Researcher: The target is a SpoVT-AbrB domain-containing protein from Bacillales: MNNDNTIAAFHIKSNKGGILKLNTNKMYHWHIPKPLRTKVHQGDIVLVRTARGLEQVLVMKVFREEFEETQRKYKQVVKVLERAPKKEPVRNEG

The starting binder is an antibody Fv: VH: QVQLQQSGPRLVRPSQTLSLTCAISGDSVSNGRVIWNWIRQSPSRGLEWLGYTLYSLNVINDYAVSVKSRITVNPDTSRNQFTLQLNSVTPEDTALYYCARFPSDLYLDYWGQGTLVTVSS VL: QSALTQPASVSGSPGQSITISCTGTSSDFDDDDYVSWYQQHPDKAPKVLLYYVSKRPSGVSSRFSGSKSGNTASLTISGLQAEDQADYHCSSYDVNYLIVFGGGTKLTVL

With residues numbered sequentially along each chain, what does the site look like?

Modeller: Every structure and outcome here is computed rather than measured. The heavy chain covers target L47, L54 and Q56 and forms salt bridges with target R49, E55 and K79, all on strands. The light chain meets the target's helical K34, P35 and L36. This design is our first baseline.

Researcher: Does heavy-chain S104→A hurt or help binding?

Modeller: Neither, by prediction, so the baseline stays. This CDR-H3 serine rests against target G53 and L54. Alanine keeps only G53 in a shifted pose, suggesting that the hydroxyl is dispensable.

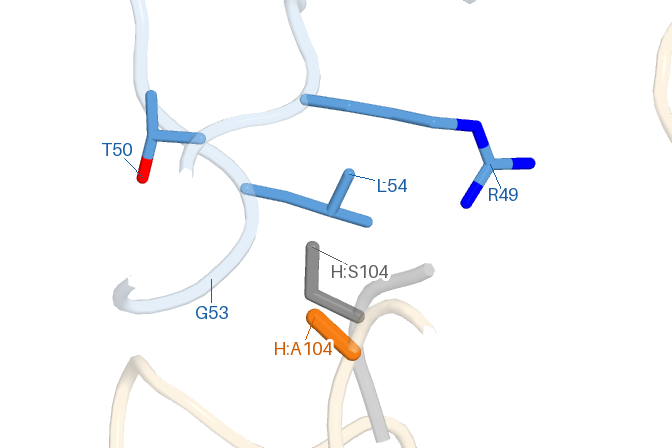
Heavy-chain S104→A, with the old side chain gray, the new one orange, and target R49, T50, G53 and L54 blue. Throughout, dashed lines are the polar contacts of just the one model drawn; the description keeps to bonds found in a majority of the models.

Researcher: Does light-chain S27→E leave binding intact?

Modeller: Yes, predicted binding is essentially untouched, and the edit is set aside. The CDR-L1 serine only grazes target K34. Glutamate could pair with that lysine, but the pose moves and it finds no lasting partner.

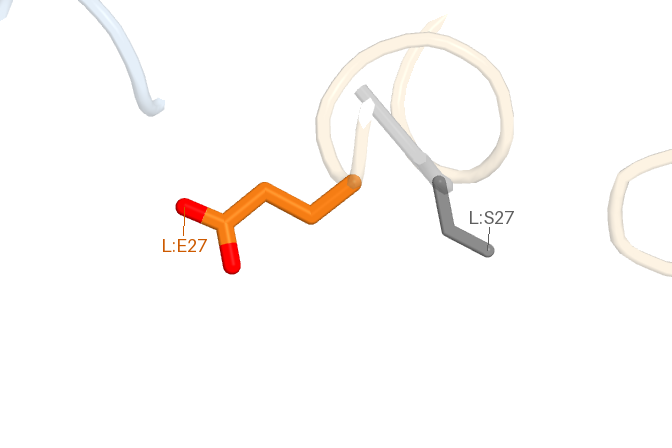
Light-chain S27→E, with the old binder laid onto the new pose.

Researcher: What would you anticipate from heavy-chain S104→D?

Modeller: A predicted decline, so serine stays. The variant cannot be placed reliably, leaving its contacts unknown. Since alanine is tolerated, aspartate's charge or extra size may fit poorly against target G53 and L54.

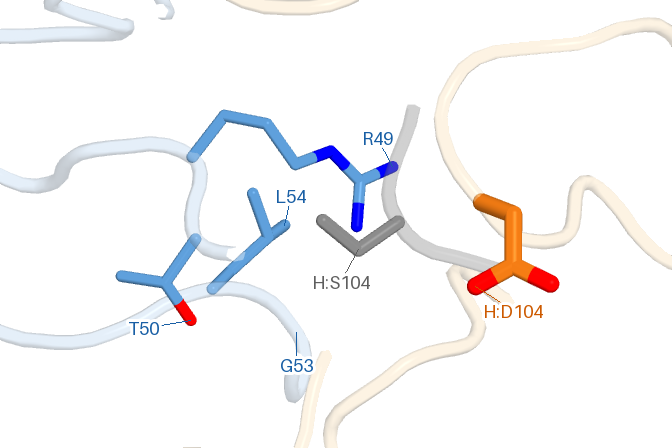
Heavy-chain S104→D beside target R49, T50, G53 and L54.

Researcher: Would heavy-chain I35→V make a stronger or weaker binder?

Modeller: Neither; it is modelled as comparable, and the baseline stands. Both side chains at this CDR-H1 position just brush target L54, so losing a methyl group plausibly costs little, although the pose shifts.

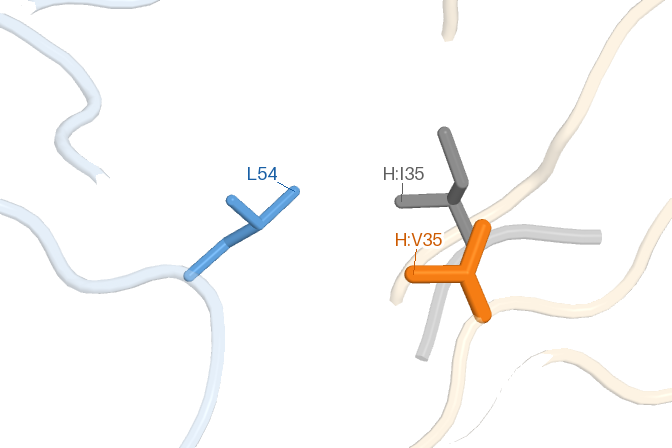
Heavy-chain I35→V beside target L54.

Researcher: Does heavy-chain N61→R help or hurt?

Modeller: Neither, in the prediction, so it is not kept. This CDR-H2 asparagine has only marginal contact with target K79, as does arginine, probably too little for the added positive charge to matter.

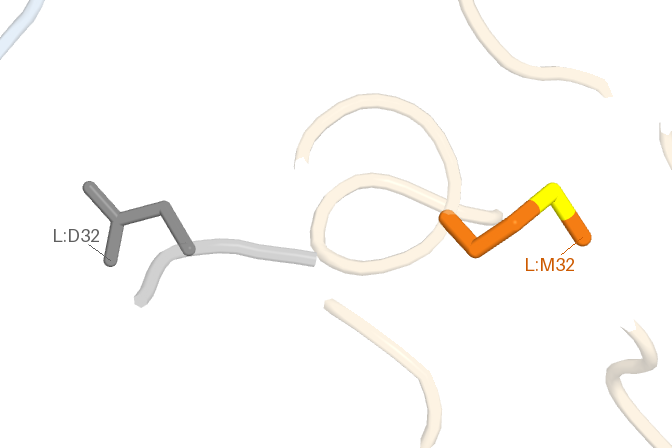
Light-chain D32→M.

Researcher: Does heavy-chain D105→S leave binding intact?

Modeller: That last caption belongs to light-chain D32→M, the design that comes before heavy-chain N61→R. Its predicted binding is also unchanged: neither aspartate nor methionine at this CDR-L1 position steadily reaches the target. It is set aside, so heavy-chain N61→R is compared with the same baseline.

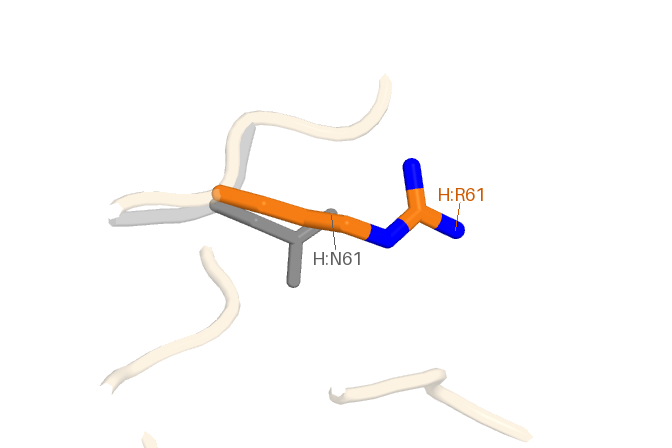
A close-up of heavy-chain N61→R.

Researcher: What outcome, then, would you expect from heavy-chain D105→S?

Modeller: Essentially no predicted change, so aspartate stays. Serine gives up this CDR-H3 residue's salt bridge with target R49. In the shifted pose, heavy-chain R33 and light-chain Y93 gain hydrogen bonds to the backbone of target L54 and V78, respectively, which may compensate.

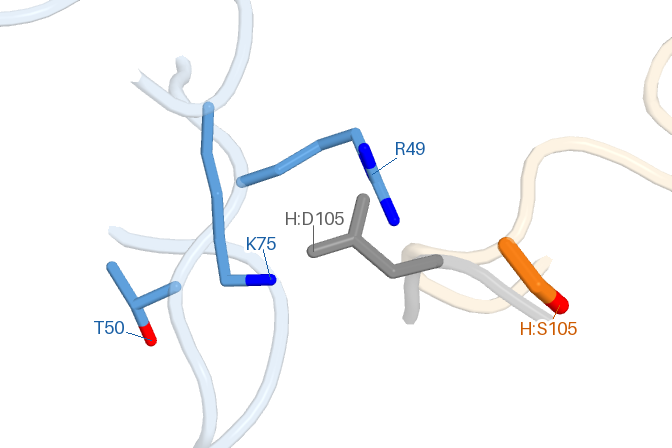
Heavy-chain D105→S beside target R49, T50 and K75.

Researcher: Is the binder stronger or weaker with light-chain Y97→L?

Modeller: Comparable, as computed, and the baseline holds. The CDR-L3 tyrosine lies against target P33, L36 and V78, while leucine holds none of them. New contacts elsewhere, including light-chain Y52 against target R49, may offset the loss.

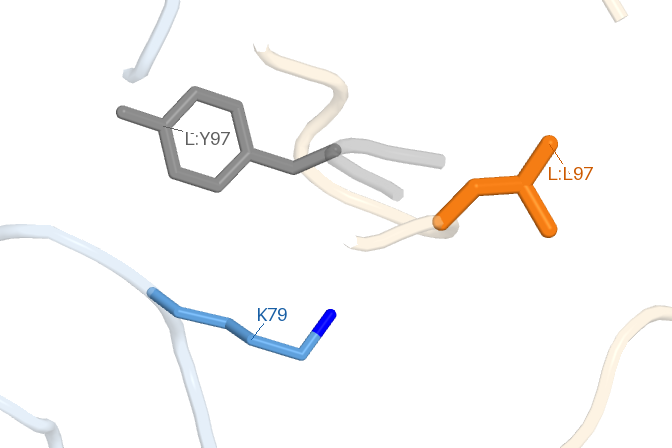
Light-chain Y97→L near target K79, with the old binder laid onto the new pose.

Researcher: Say whether heavy-chain L57→T hurts or helps.

Modeller: It hurts predicted binding badly and is dropped. The CDR-H2 leucine nestles against target I12 and Q56, and with threonine no dependable pose emerges. A shorter, more polar side chain probably cannot fill that patch.

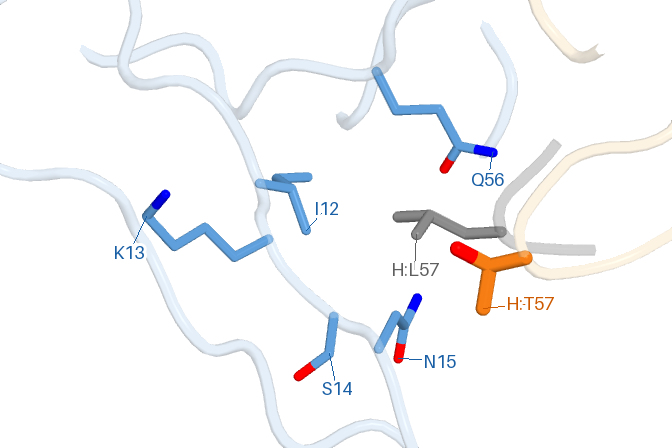
Heavy-chain L57→T laid onto the earlier pose, near target I12, S14, N15 and Q56.

Researcher: Does heavy-chain S104→L leave binding intact?

Modeller: No, it severely impairs predicted binding, so serine remains. The pose is uncertain, but the series suggests a tight space beside target G53 and L54: serine and alanine fit, aspartate does worse, and bulky leucine does far worse.

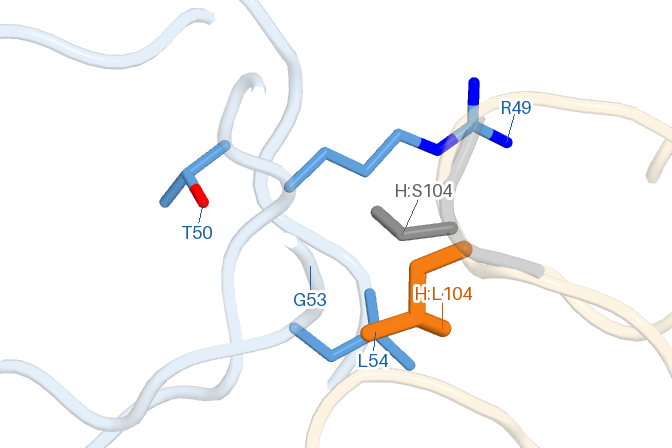
Heavy-chain S104→L laid onto the earlier pose, near target R49, T50, G53 and L54.

Researcher: What would you anticipate from light-chain N96→Q?

Modeller: A predicted improvement, and it becomes the baseline. The CDR-L3 asparagine skims target K39 and glutamine has no stable partner, so direct contacts do not explain it. As the pose shifts, heavy-chain R33 pairs its backbone with that of target L54. Light-chain Y93 settles against target V78 and hydrogen-bonds to its backbone, while light-chain Y97 leaves target P33 and V78. The benefit may come from this reseating.

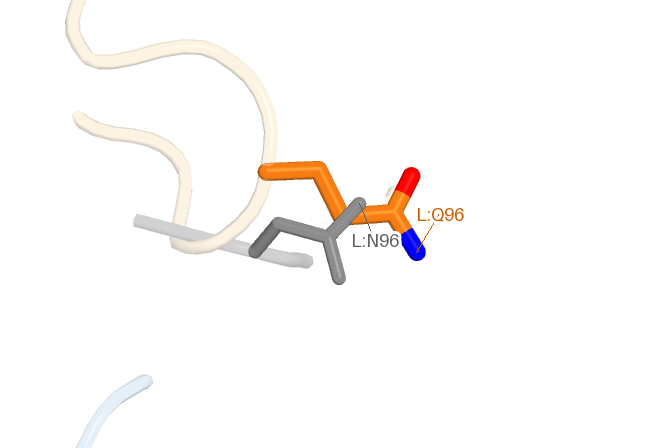
Light-chain N96→Q, with the old binder laid onto the new pose.

Researcher: Would heavy-chain I35→S / light-chain Y93→L be stronger or weaker?

Modeller: Far weaker, by prediction, and neither edit is kept. In the baseline, heavy-chain I35 now presses against target L47 and L54, and light-chain Y93 against target L36 and V78. The variant has no trustworthy pose. Serine offers less hydrophobic surface and leucine lacks tyrosine's hydroxyl, so either edit could be responsible.

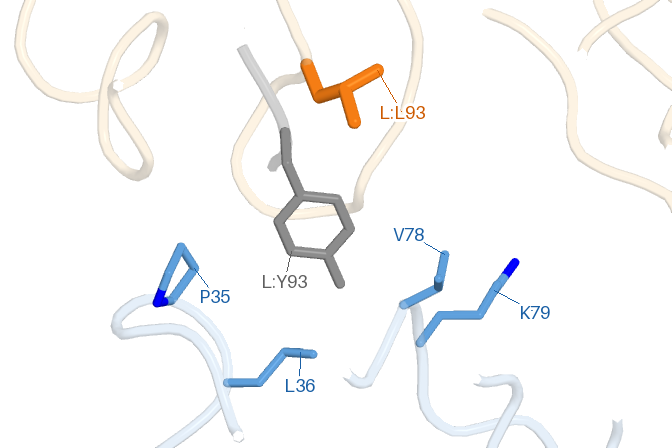
Light-chain Y93→L beside target P35, L36, V78 and K79.

Researcher: Does light-chain Y52→S hurt or help?

Modeller: It helps predicted binding and joins the baseline. The CDR-L2 tyrosine hydrogen-bonds to target R49 and Q76, whereas serine makes no lasting contact. Light-chain Y34 now leaves target P33 to lie against target R49 and hydrogen-bond to it. Removing one ring may let another engage the arginine more favorably.

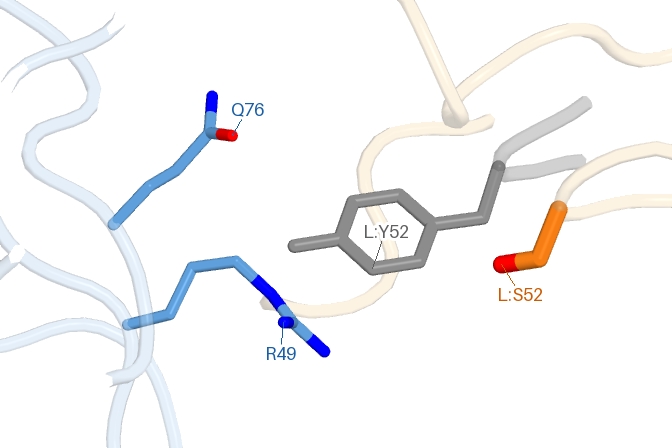
Light-chain Y52→S beside target R49 and Q76.

Researcher: Does heavy-chain F102→L leave binding intact?

Modeller: No, modelled binding is impaired, so phenylalanine stays. Either residue at this CDR-H3 position hardly reaches target L54, but heavy-chain L54 loses contact with target L81. The ring may act indirectly by supporting the binding loops.

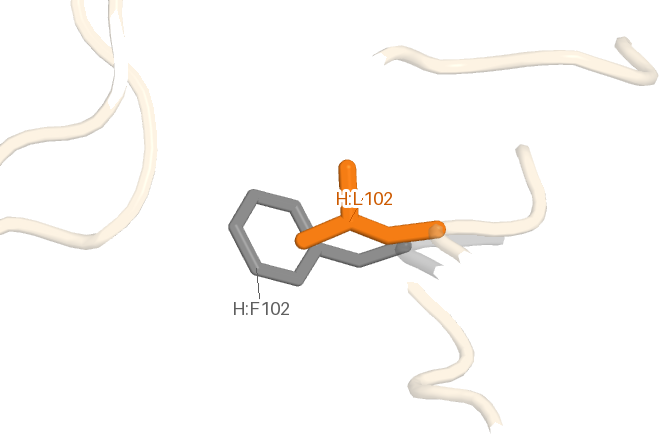
A close-up of heavy-chain F102→L.

Researcher: What would you expect from light-chain Y93→L alone?

Modeller: A large predicted decline, so it is rejected. Leucine loses both the packing and the hydrogen bond at target V78 and merely grazes target R49. The pose shifts, and heavy-chain R33 loses its backbone bond to target L54. Tyrosine seems to help seat both chains, and its loss could suffice to explain the earlier paired result.

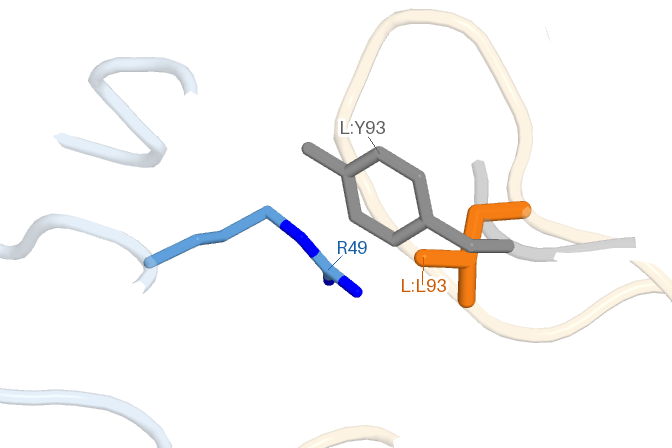
Light-chain Y93→L near target R49, with the old binder laid onto the new pose.

Researcher: Is heavy-chain L57→R / light-chain Y93→F stronger or weaker?

Modeller: Much weaker, as computed, and the baseline stands. No reliable pose is found. Arginine brings length and charge where leucine fits against target I12, S14, N15 and Q56, and phenylalanine lacks the hydroxyl that bonds to target V78. Their effects cannot be separated.

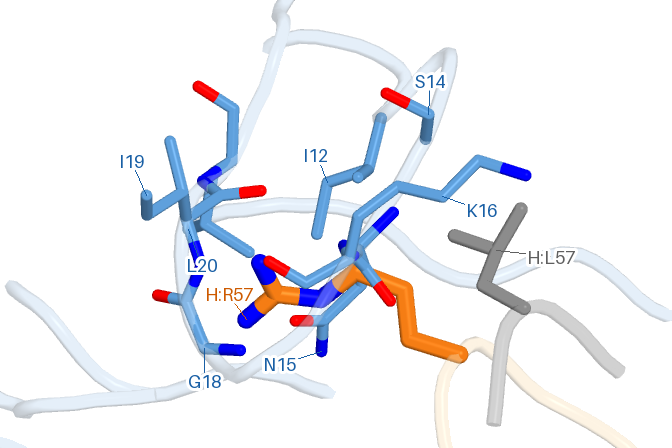
Heavy-chain L57→R laid onto the earlier pose, near target I12, S14, N15 and K16.

Researcher: Does heavy-chain R33→K / heavy-chain I60→Y hurt or help?

Modeller: It helps predicted binding, and both edits are kept. In CDR-H1, lysine retains the salt bridge to target E55 and the backbone bond to target L54. It gives up contact with target R52, losing a hydrogen bond but also a close approach of like charges.

In CDR-H2, tyrosine keeps isoleucine's contact with target L81 and adds packing and a hydrogen bond at target E82. Heavy-chain N58 switches its hydrogen bond from target Q56 to E82, and the backbone of heavy-chain G32 picks up target Q56. Less repulsion and new polar bonds may both contribute, but neither edit is isolated.

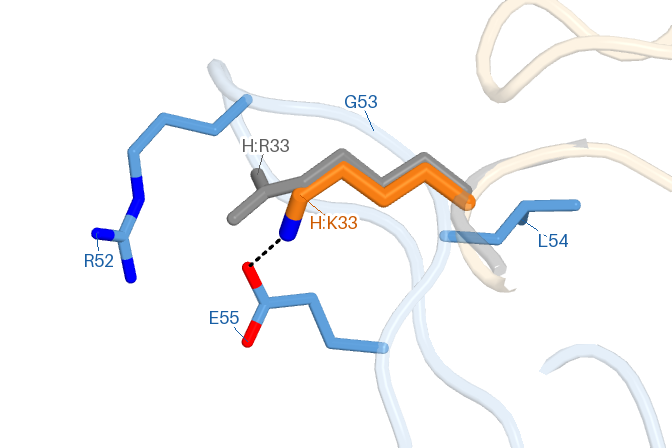
Heavy-chain R33→K beside target R52, G53, L54 and E55.

Researcher: Which design is best overall?

Modeller: The one carrying heavy-chain R33→K / I60→Y and light-chain Y52→S / N96→Q. It is predicted to bind far better than the start, with a confidently modelled interface: VH: QVQLQQSGPRLVRPSQTLSLTCAISGDSVSNGKVIWNWIRQSPSRGLEWLGYTLYSLNVYNDYAVSVKSRITVNPDTSRNQFTLQLNSVTPEDTALYYCARFPSDLYLDYWGQGTLVTVSS VL: QSALTQPASVSGSPGQSITISCTGTSSDFDDDDYVSWYQQHPDKAPKVLLYSVSKRPSGVSSRFSGSKSGNTASLTISGLQAEDQADYHCSSYDVQYLIVFGGGTKLTVL

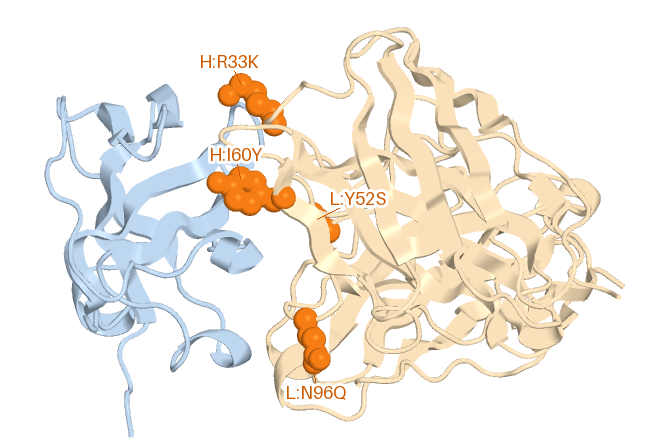
The final complex, with the target pale blue, the binder pale orange and the changed side chains as orange spheres.

Researcher: What does this target want from a binder?

Modeller: The predictions favor hydrophobic cover over target L47, L54 and L81, supplied by heavy-chain I35 and L54, and a leucine at heavy-chain 57 beside target I12 and Q56. They favor a tyrosine at light-chain 93 reaching the backbone of target V78, a small residue at heavy-chain 104, and phenylalanine at heavy-chain 102.

Around that core, acidic binder residues meet target K34, R49 and K79, though the salt bridge to R49 appears replaceable. Heavy-chain K33 and Y60 are favored as a pair, facing target E55 and E82. Light-chain S52 and Q96 seem to help indirectly, through other residues' contacts.

The predictions argue against bulk or negative charge at heavy-chain 104, a short polar residue at heavy-chain 57, and leucine in place of the rings at light-chain 93 or heavy-chain 102.